# Designing a nanobody against a DUF7455 domain-containing protein

The target, a DUF7455 domain-containing protein from Dactylosporangium: MTPMLISRPAVESVPELVGERCDSCGAAAKAVVTFGDAGDLAFCGHHAKKFGDRISATADKVIVEQGFDWR

The starting nanobody, numbered sequentially along the chain: EVQLVESGGGLVQPGGSLRLSCAASGFTISDDAVSWVRQAPGKGLEWVSYIFGNGGKINYADSVKGRFTISRDNSKNTLYLQMNSLRAEDTASYYCARLGLGYYDADVWGQGTLVTVSS

Predicted complex (target, then binder):
């Protein structure tokens, strides 16, 4: 199944993510990703890269720290 | 090879319970996002729940919250869905999926297991 009508994801850069921790490991998050009604997940640098292809394919929105390449 | 195999579906009366299982192979479920997604006859896919990462963060669709419980047994590399207080609208094929963090494409799908809730 492939989403056909939505350009994904919308990417916003912010100067820093304050108070966000990676939902996989607890390290400081570099990205917060919205997956529609399923809610948000926060990713550290390592996990954002690990899941980068899946985030690109499935996320509605990514809020990322300026200068971090999550893809 | 990466595989997901669901089991545990069947016919159940309204108000009843079922427990679905999803055996994973070729990857470690605690390292990834794994989820349950369902499809009612003639309808689109609806995500049900996921469990994410080593921290085990869990989310549920509002339609099942309080009735369904996702869990995993990492020693068996198996995902579960305990379904209680079943309703006719829960009738669907239930799939487990890797990286199905909602209603979008997962990279690995199981074959599905049918749950029918009917008198």

Every structure and effect on binding described here comes from computation, not experiment.

## Mutant 1

Should G102S, in CDR3, be considered a predicted downgrade from the starting design?

No, it is essentially a lateral move. Neither sequence docks reliably, so there are no contacts to compare. The start remains the incumbent, the best design so far.

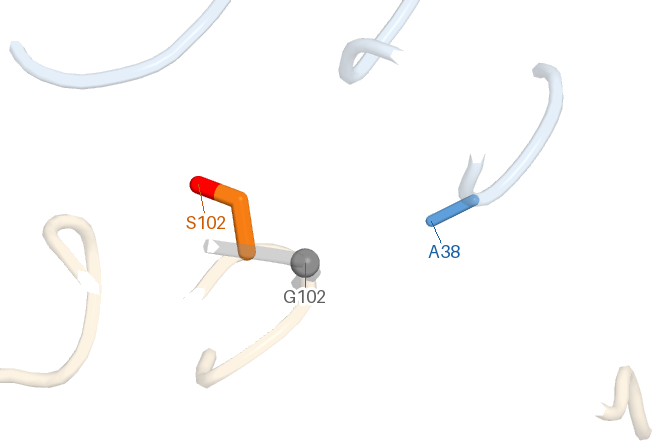
G102S near target Ala38, with the old side chain gray, the new one orange and the target's residues blue. Dashes in these pictures mark polar contacts in a single prediction; the discussion ignores those that don't recur across predictions.

## Mutant 2

True or false: G55I in CDR2, with L99F and D105E in CDR3, is predicted to favor binding.

True, strongly, and this becomes the incumbent. A defined complex emerges. Binder Ile55 lies against target Asp23, Ser24 and Cys25, sharing a backbone hydrogen bond with Ser24. Phe99 nestles among target Phe35, Phe51, Arg54 and Ile55, while Glu105 only grazes Ala57 and Thr58. Nonpolar burial plausibly helps, but no single mutation can take the credit.

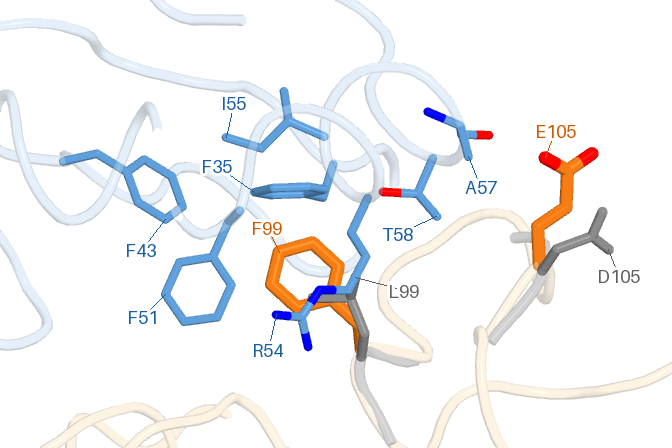
L99F and D105E near target Phe35, Phe51, Arg54 and Thr58.

## Mutant 3

Does N54S, in CDR2, retain, exceed or fall short of the incumbent's predicted binding?

It retains it, and the incumbent stays. Serine keeps the backbone hydrogen bond with target Ser24 and adds a side-chain bond to that backbone, without evident benefit.

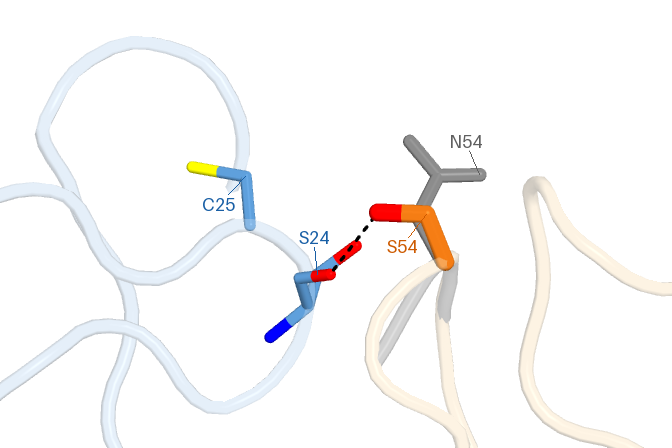
N54S beside target Ser24 and Cys25.

## Mutant 4

Is predicted binding tighter or looser after D32Q in CDR1 and F99L?

Much looser. The mutant has no dependable placement, having given up both Asp32's salt bridge to target Arg54 and the ring that meets target Phe35 and Phe51. Either loss could be responsible.

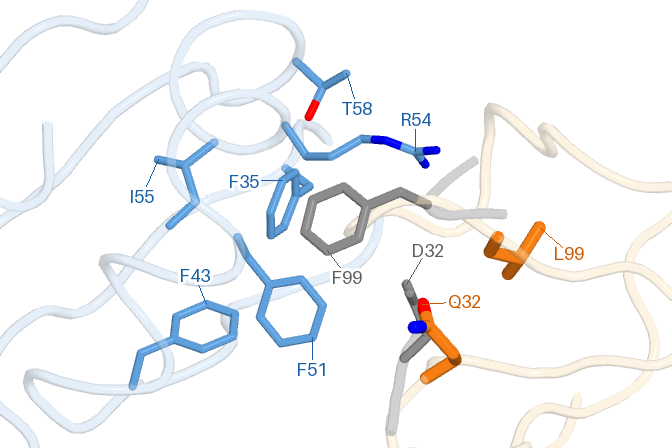
D32Q and F99L near target Phe35, Phe51 and Arg54.

## Mutant 5

Should K57I, in CDR2, count as a predicted downgrade from the incumbent?

Yes. Isoleucine still touches target Asp23 but loses lysine's salt bridge to it and the contact with Leu41. Binder Tyr50 gains a hydrogen bond to target Ala38's backbone, apparently too little to replace the charge pairing.

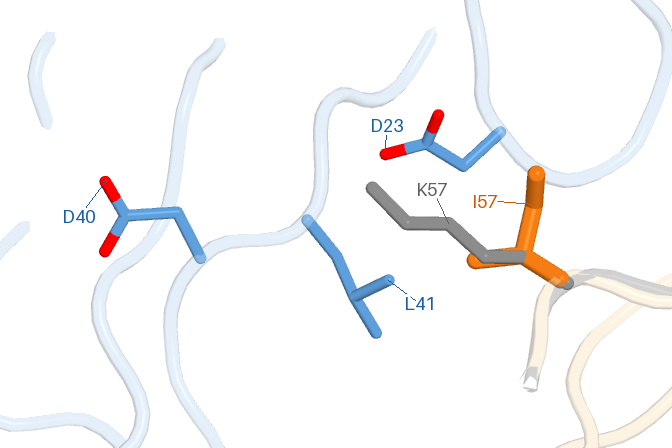
K57I beside target Asp23, Asp40 and Leu41.

## Mutant 6

True or false: F99Y is expected to favor binding.

False; it is expected to disfavor it. Tyrosine keeps target Phe51 and Arg54, hydrogen-bonding to the latter through its backbone, but loses Phe35 and Ile55. Binder Asp32's salt bridge also goes, and new contacts elsewhere do not compensate. The hydroxyl probably suits this largely nonpolar site poorly.

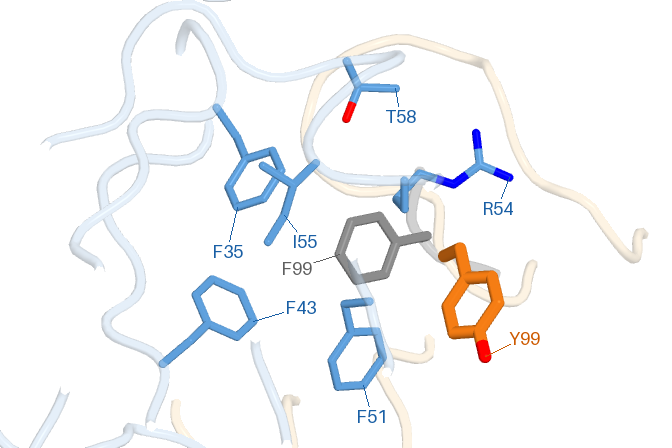
F99Y among target Phe35, Phe51, Arg54 and Ile55.

## Mutant 7

Does L101R, in CDR3, retain, exceed or fall short of the incumbent's modelled binding?

It falls far short. Leucine rests on target Phe35, whereas arginine merely brushes Ala57 and Thr58. Binder Lys57, Phe99 and Asp107 lose contacts too, suggesting that a charge here unsettles the wider interface.

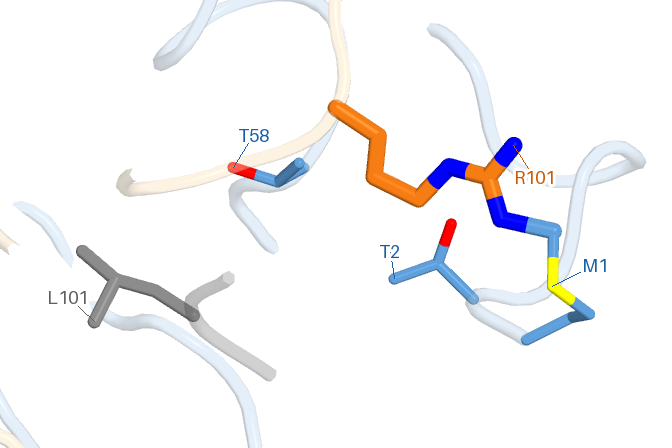
L101R near target Met1, Thr2 and Thr58, with the old binder overlaid on the new pose.

## Mutant 8

Tighter or looser predicted binding after G53H, I55R and K57W, all in CDR2?

Far looser, with no reliable docking. The original residues all meet the target loop from Asp23 to Cys25. Bulkier replacements may crowd it, and tryptophan cannot form Lys57's salt bridge, but these effects cannot be separated.

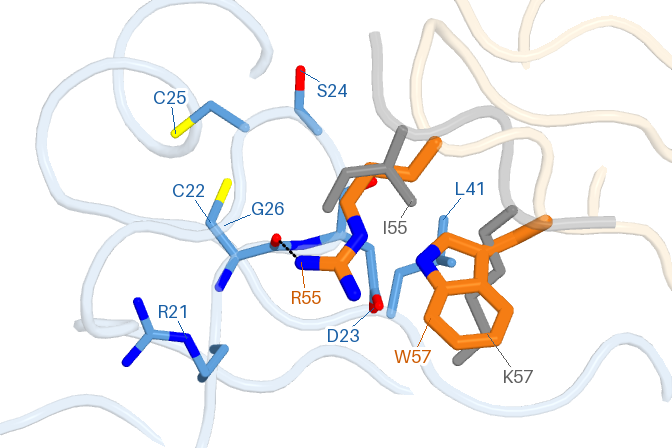
I55R and K57W near target Asp23, Ser24, Cys25 and Leu41.

## Mutant 9

Is Y50W in CDR2, combined with D107S in CDR3, a predicted downgrade?

Yes. Tryptophan keeps tyrosine's contacts with target Ala38 and Leu41 and adds a hydrogen bond to Ala38's backbone. Serine, however, forfeits Asp107's salt bridge to target Arg54, while binder Lys57 and Phe99 shed some packing. The missing charge is a plausible cause, though the larger ring may contribute.

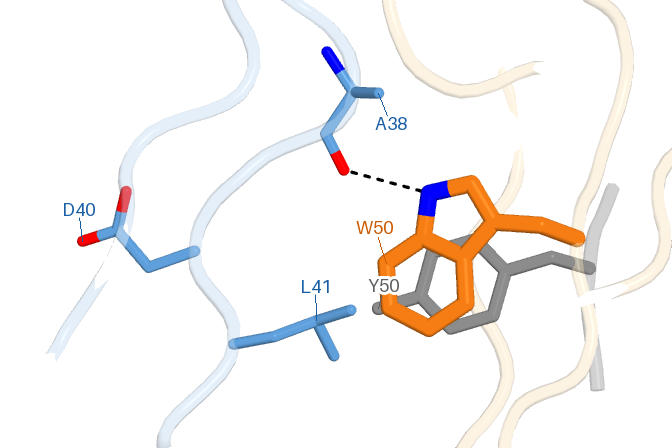
Y50W beside target Ala38, Asp40 and Leu41.

## Mutant 10

True or false: Y50R with F52L, both in CDR2, should favor binding in the model.

False; predicted binding suffers greatly, and the placement becomes uncertain. Phe52 ordinarily spans target Asp23, Ser24, Leu41, Phe43 and Phe51, with Tyr50 also covering Leu41. Removing both rings probably strips this patch of its nonpolar cover.

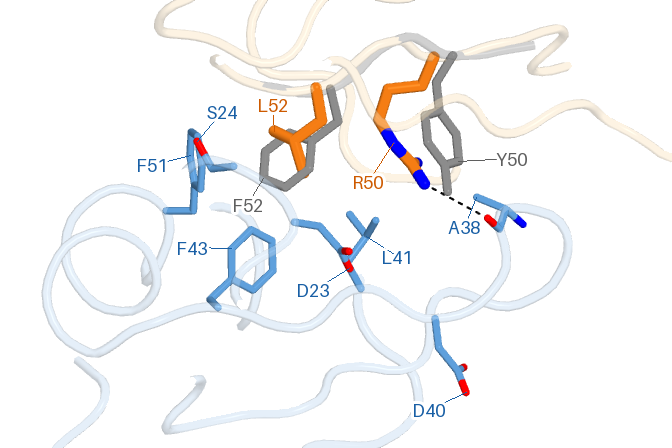
Y50R and F52L near target Ala38, Leu41, Phe43 and Phe51.

## Mutant 11

Do D31F and D32S in CDR1, with E105R, retain, exceed or fall short of the incumbent's computed binding?

They fall far short, leaving no trustworthy complex. In the incumbent, Asp31's backbone bonds to target Lys50 and Asp32 pairs with Arg54. Removing three acids and adding a base may be unfavorable near this positively charged helix.

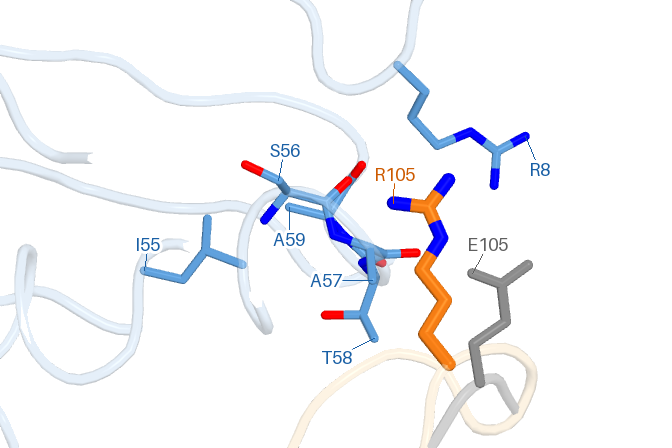
E105R near target Arg8, Ala57 and Thr58, with the mutant overlaid on the earlier pose.

## Mutant 12

Tighter or looser predicted binding after D32Q alone?

Neither, really, so the incumbent stays. Glutamine loses the bridge to target Arg54 and just skims Phe51. Binder Asp31 gains a bridge to target Lys50, and binder Arg98 no longer sits near the like-charged Arg54, perhaps offsetting the loss. This points to F99L, alone or in combination, as mutant 4's problem.

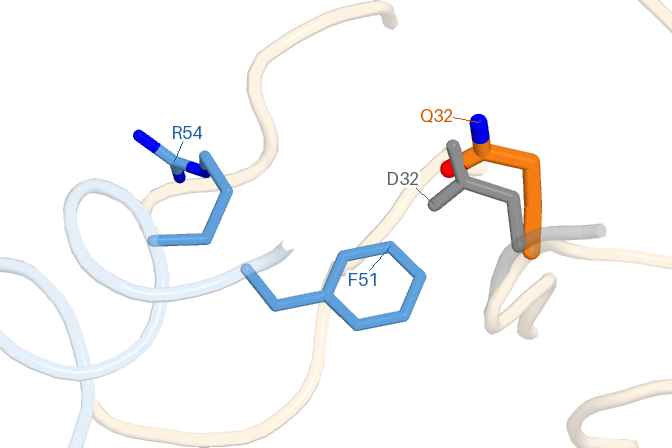
D32Q beside target Phe51 and Arg54.

## Mutant 13

Should F99L, Y103P and E105D, all in CDR3, be considered a predicted downgrade?

Yes, a large one. Leu99 keeps target Phe51 but loses Phe35 and Ile55. Proline abandons Tyr103's contacts with target Arg8 and Asp60 and may reshape the loop. New backbone hydrogen bonds from Leu99 and Asp105 to target Arg54 apparently cannot offset losing both rings.

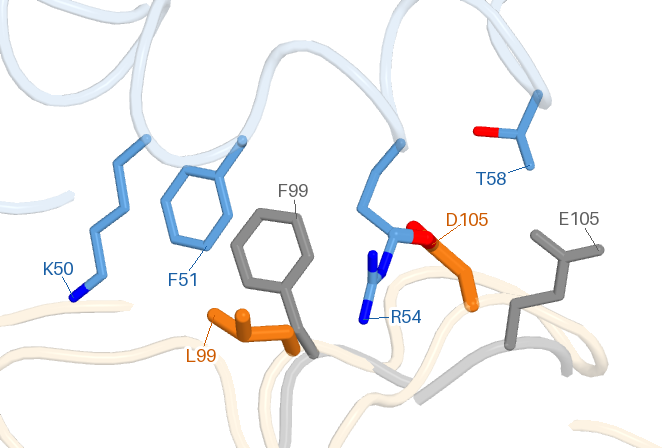
F99L and E105D near target Phe51, Arg54 and Thr58, with the old binder overlaid on the new pose.

## Mutant 14

True or false: Y103F is predicted to favor binding.

False; predicted binding is about the same, and the incumbent stands. The ring still lies against target Arg8 and Asp60, so the lost hydrogen bond to Asp60 appears dispensable.

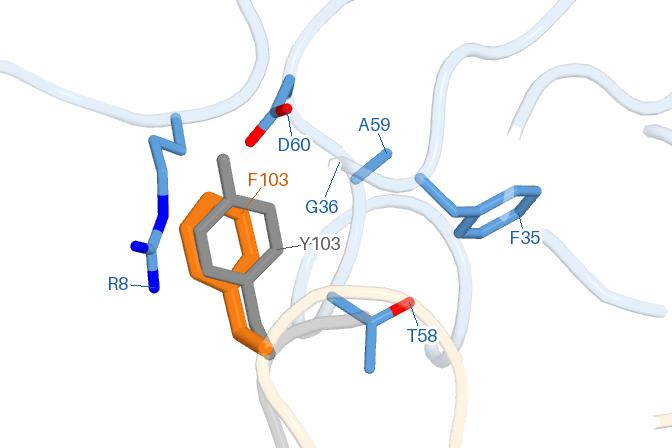
Y103F beside target Arg8 and Asp60.

## Mutant 15

Does Y50F with I55L retain, exceed or fall short of the incumbent's predicted binding?

It exceeds it and becomes the incumbent. Phe50 still covers target Ala38 and Leu41, and Leu55 preserves the contacts from Asp23 to Cys25, backbone bond included. Binder Phe99 even loses target Ile55, so the contacts do not explain the gain.

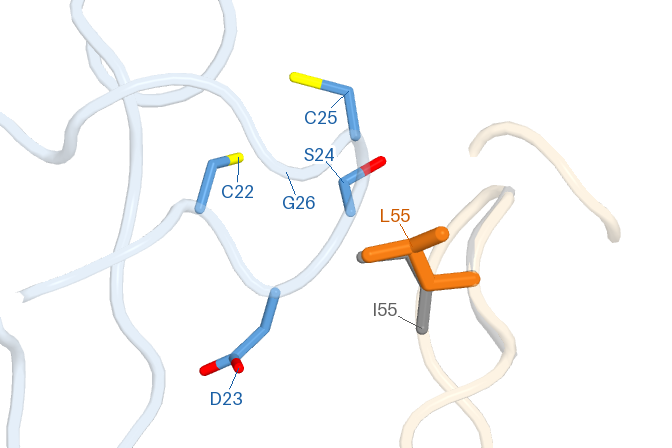
I55L along target Asp23, Ser24 and Cys25.

## Mutant 16

Tighter or looser modelled binding after F52M?

Looser. Methionine reaches the same target residues, including Leu41, Phe43 and Phe51, so no lost partner accounts for the drop. A flat, rigid ring may fit these aromatic neighbors better than a flexible chain.

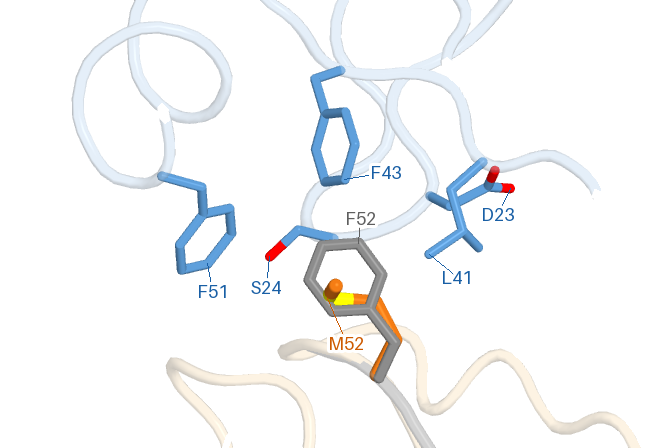
F52M among target Leu41, Phe43 and Phe51.

## Mutant 17

Is A33L, in CDR1, a predicted downgrade from the incumbent?

No, an upgrade, and it is carried forward. Alanine makes no lasting target contact, while leucine lightly touches target Leu41, which binder Lys57 now leaves. Leucine may fill spare space, but so faint a contact explains little.

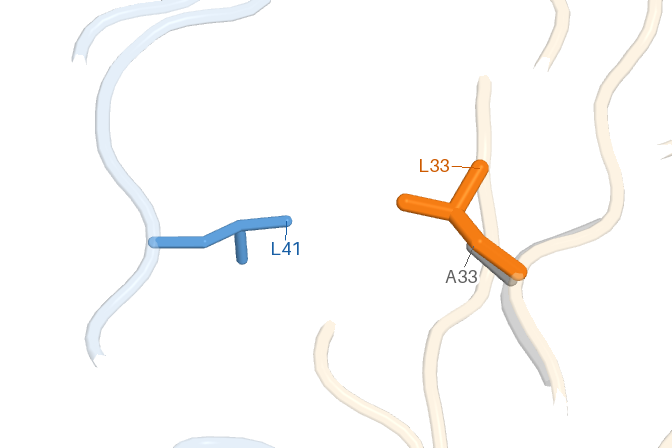
A33L beside target Leu41.

## Mutant 18

True or false: F52K is expected to favor binding.

False; predicted binding is far weaker, with no credible docking. Although target Asp23 is nearby, lysine would put a charge against Leu41, Phe43 and Phe51, where burying it is probably costly.

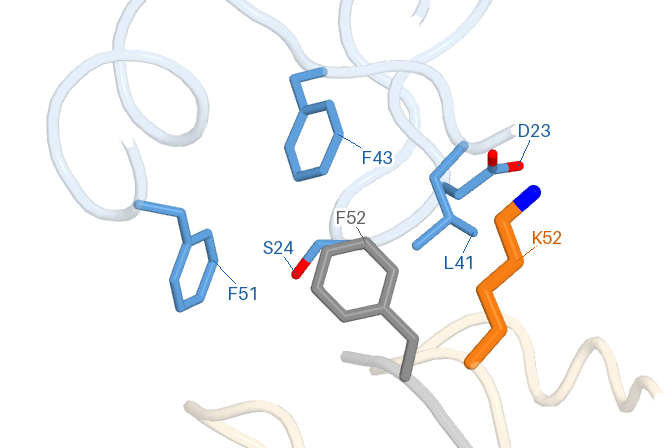
F52K near target Asp23, Leu41, Phe43 and Phe51, with the mutant overlaid on the earlier pose.

## Mutant 19

Do G53D, L55I and K57A retain, exceed or fall short of the incumbent's predicted binding?

They fall far short, and the complex is no longer well defined. Alanine removes the bridge to target Asp23, while aspartate, replacing the glycine beside target Ser24, could crowd or repel that loop. Isoleucine at binder position 55 docks in earlier designs, making it the less likely culprit.

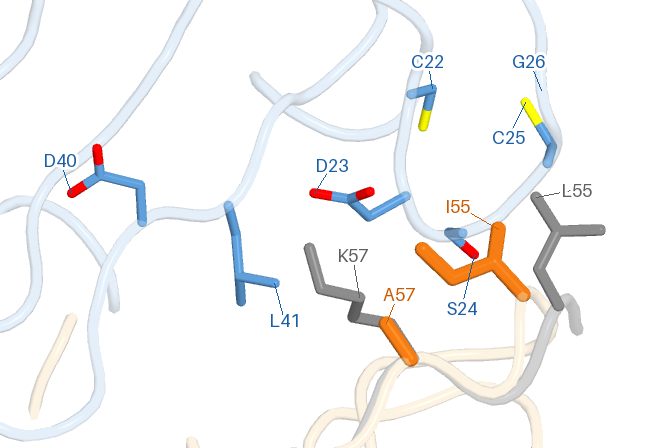
L55I and K57A near target Asp23, Ser24 and Cys25, with the mutant overlaid on the earlier pose.

## What the predictions favor

Mutant 17 is the best overall, carrying A33L, Y50F, G55L, L99F and D105E. Its interface is confidently modelled, and its predicted binding far exceeds the start's.

The final sequence: EVQLVESGGGLVQPGGSLRLSCAASGFTISDDLVSWVRQAPGKGLEWVSFIFGNLGKINYADSVKGRFTISRDNSKNTLYLQMNSLRAEDTASYYCARFGLGYYEADVWGQGTLVTVSS

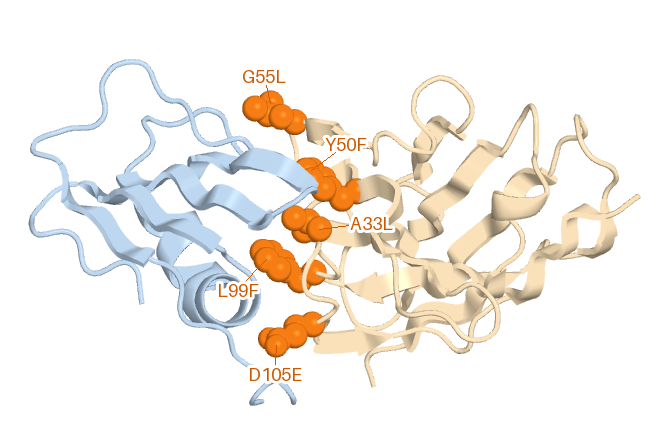
The final complex, with the target pale blue, the binder pale orange and side chains that differ from the start as orange spheres.

The predictions favor a nonpolar core: binder Phe52 against target Leu41, Phe43 and Phe51, Phe99 against Phe35, Phe51 and Arg54, and Leu101 against Phe35 and Ala38. The best design also places Phe50 and Leu33 by target Leu41, while its framework Trp47 meets Asp37 and Ala38.

Along the target's Asp23 loop, they favor an aliphatic residue at binder position 55, backbone hydrogen bonds to Ser24, and Lys57's salt bridge. Binder Asp107's bridge to target Arg54 also looks worth keeping, though it is never changed alone. Binder positions 32, 54 and 103 tolerate conservative swaps.

The changes to avoid, by these predictions, are a positive charge at binder position 52 or 101, methionine at 52, tyrosine and probably leucine at 99, and loss of the charge at 57.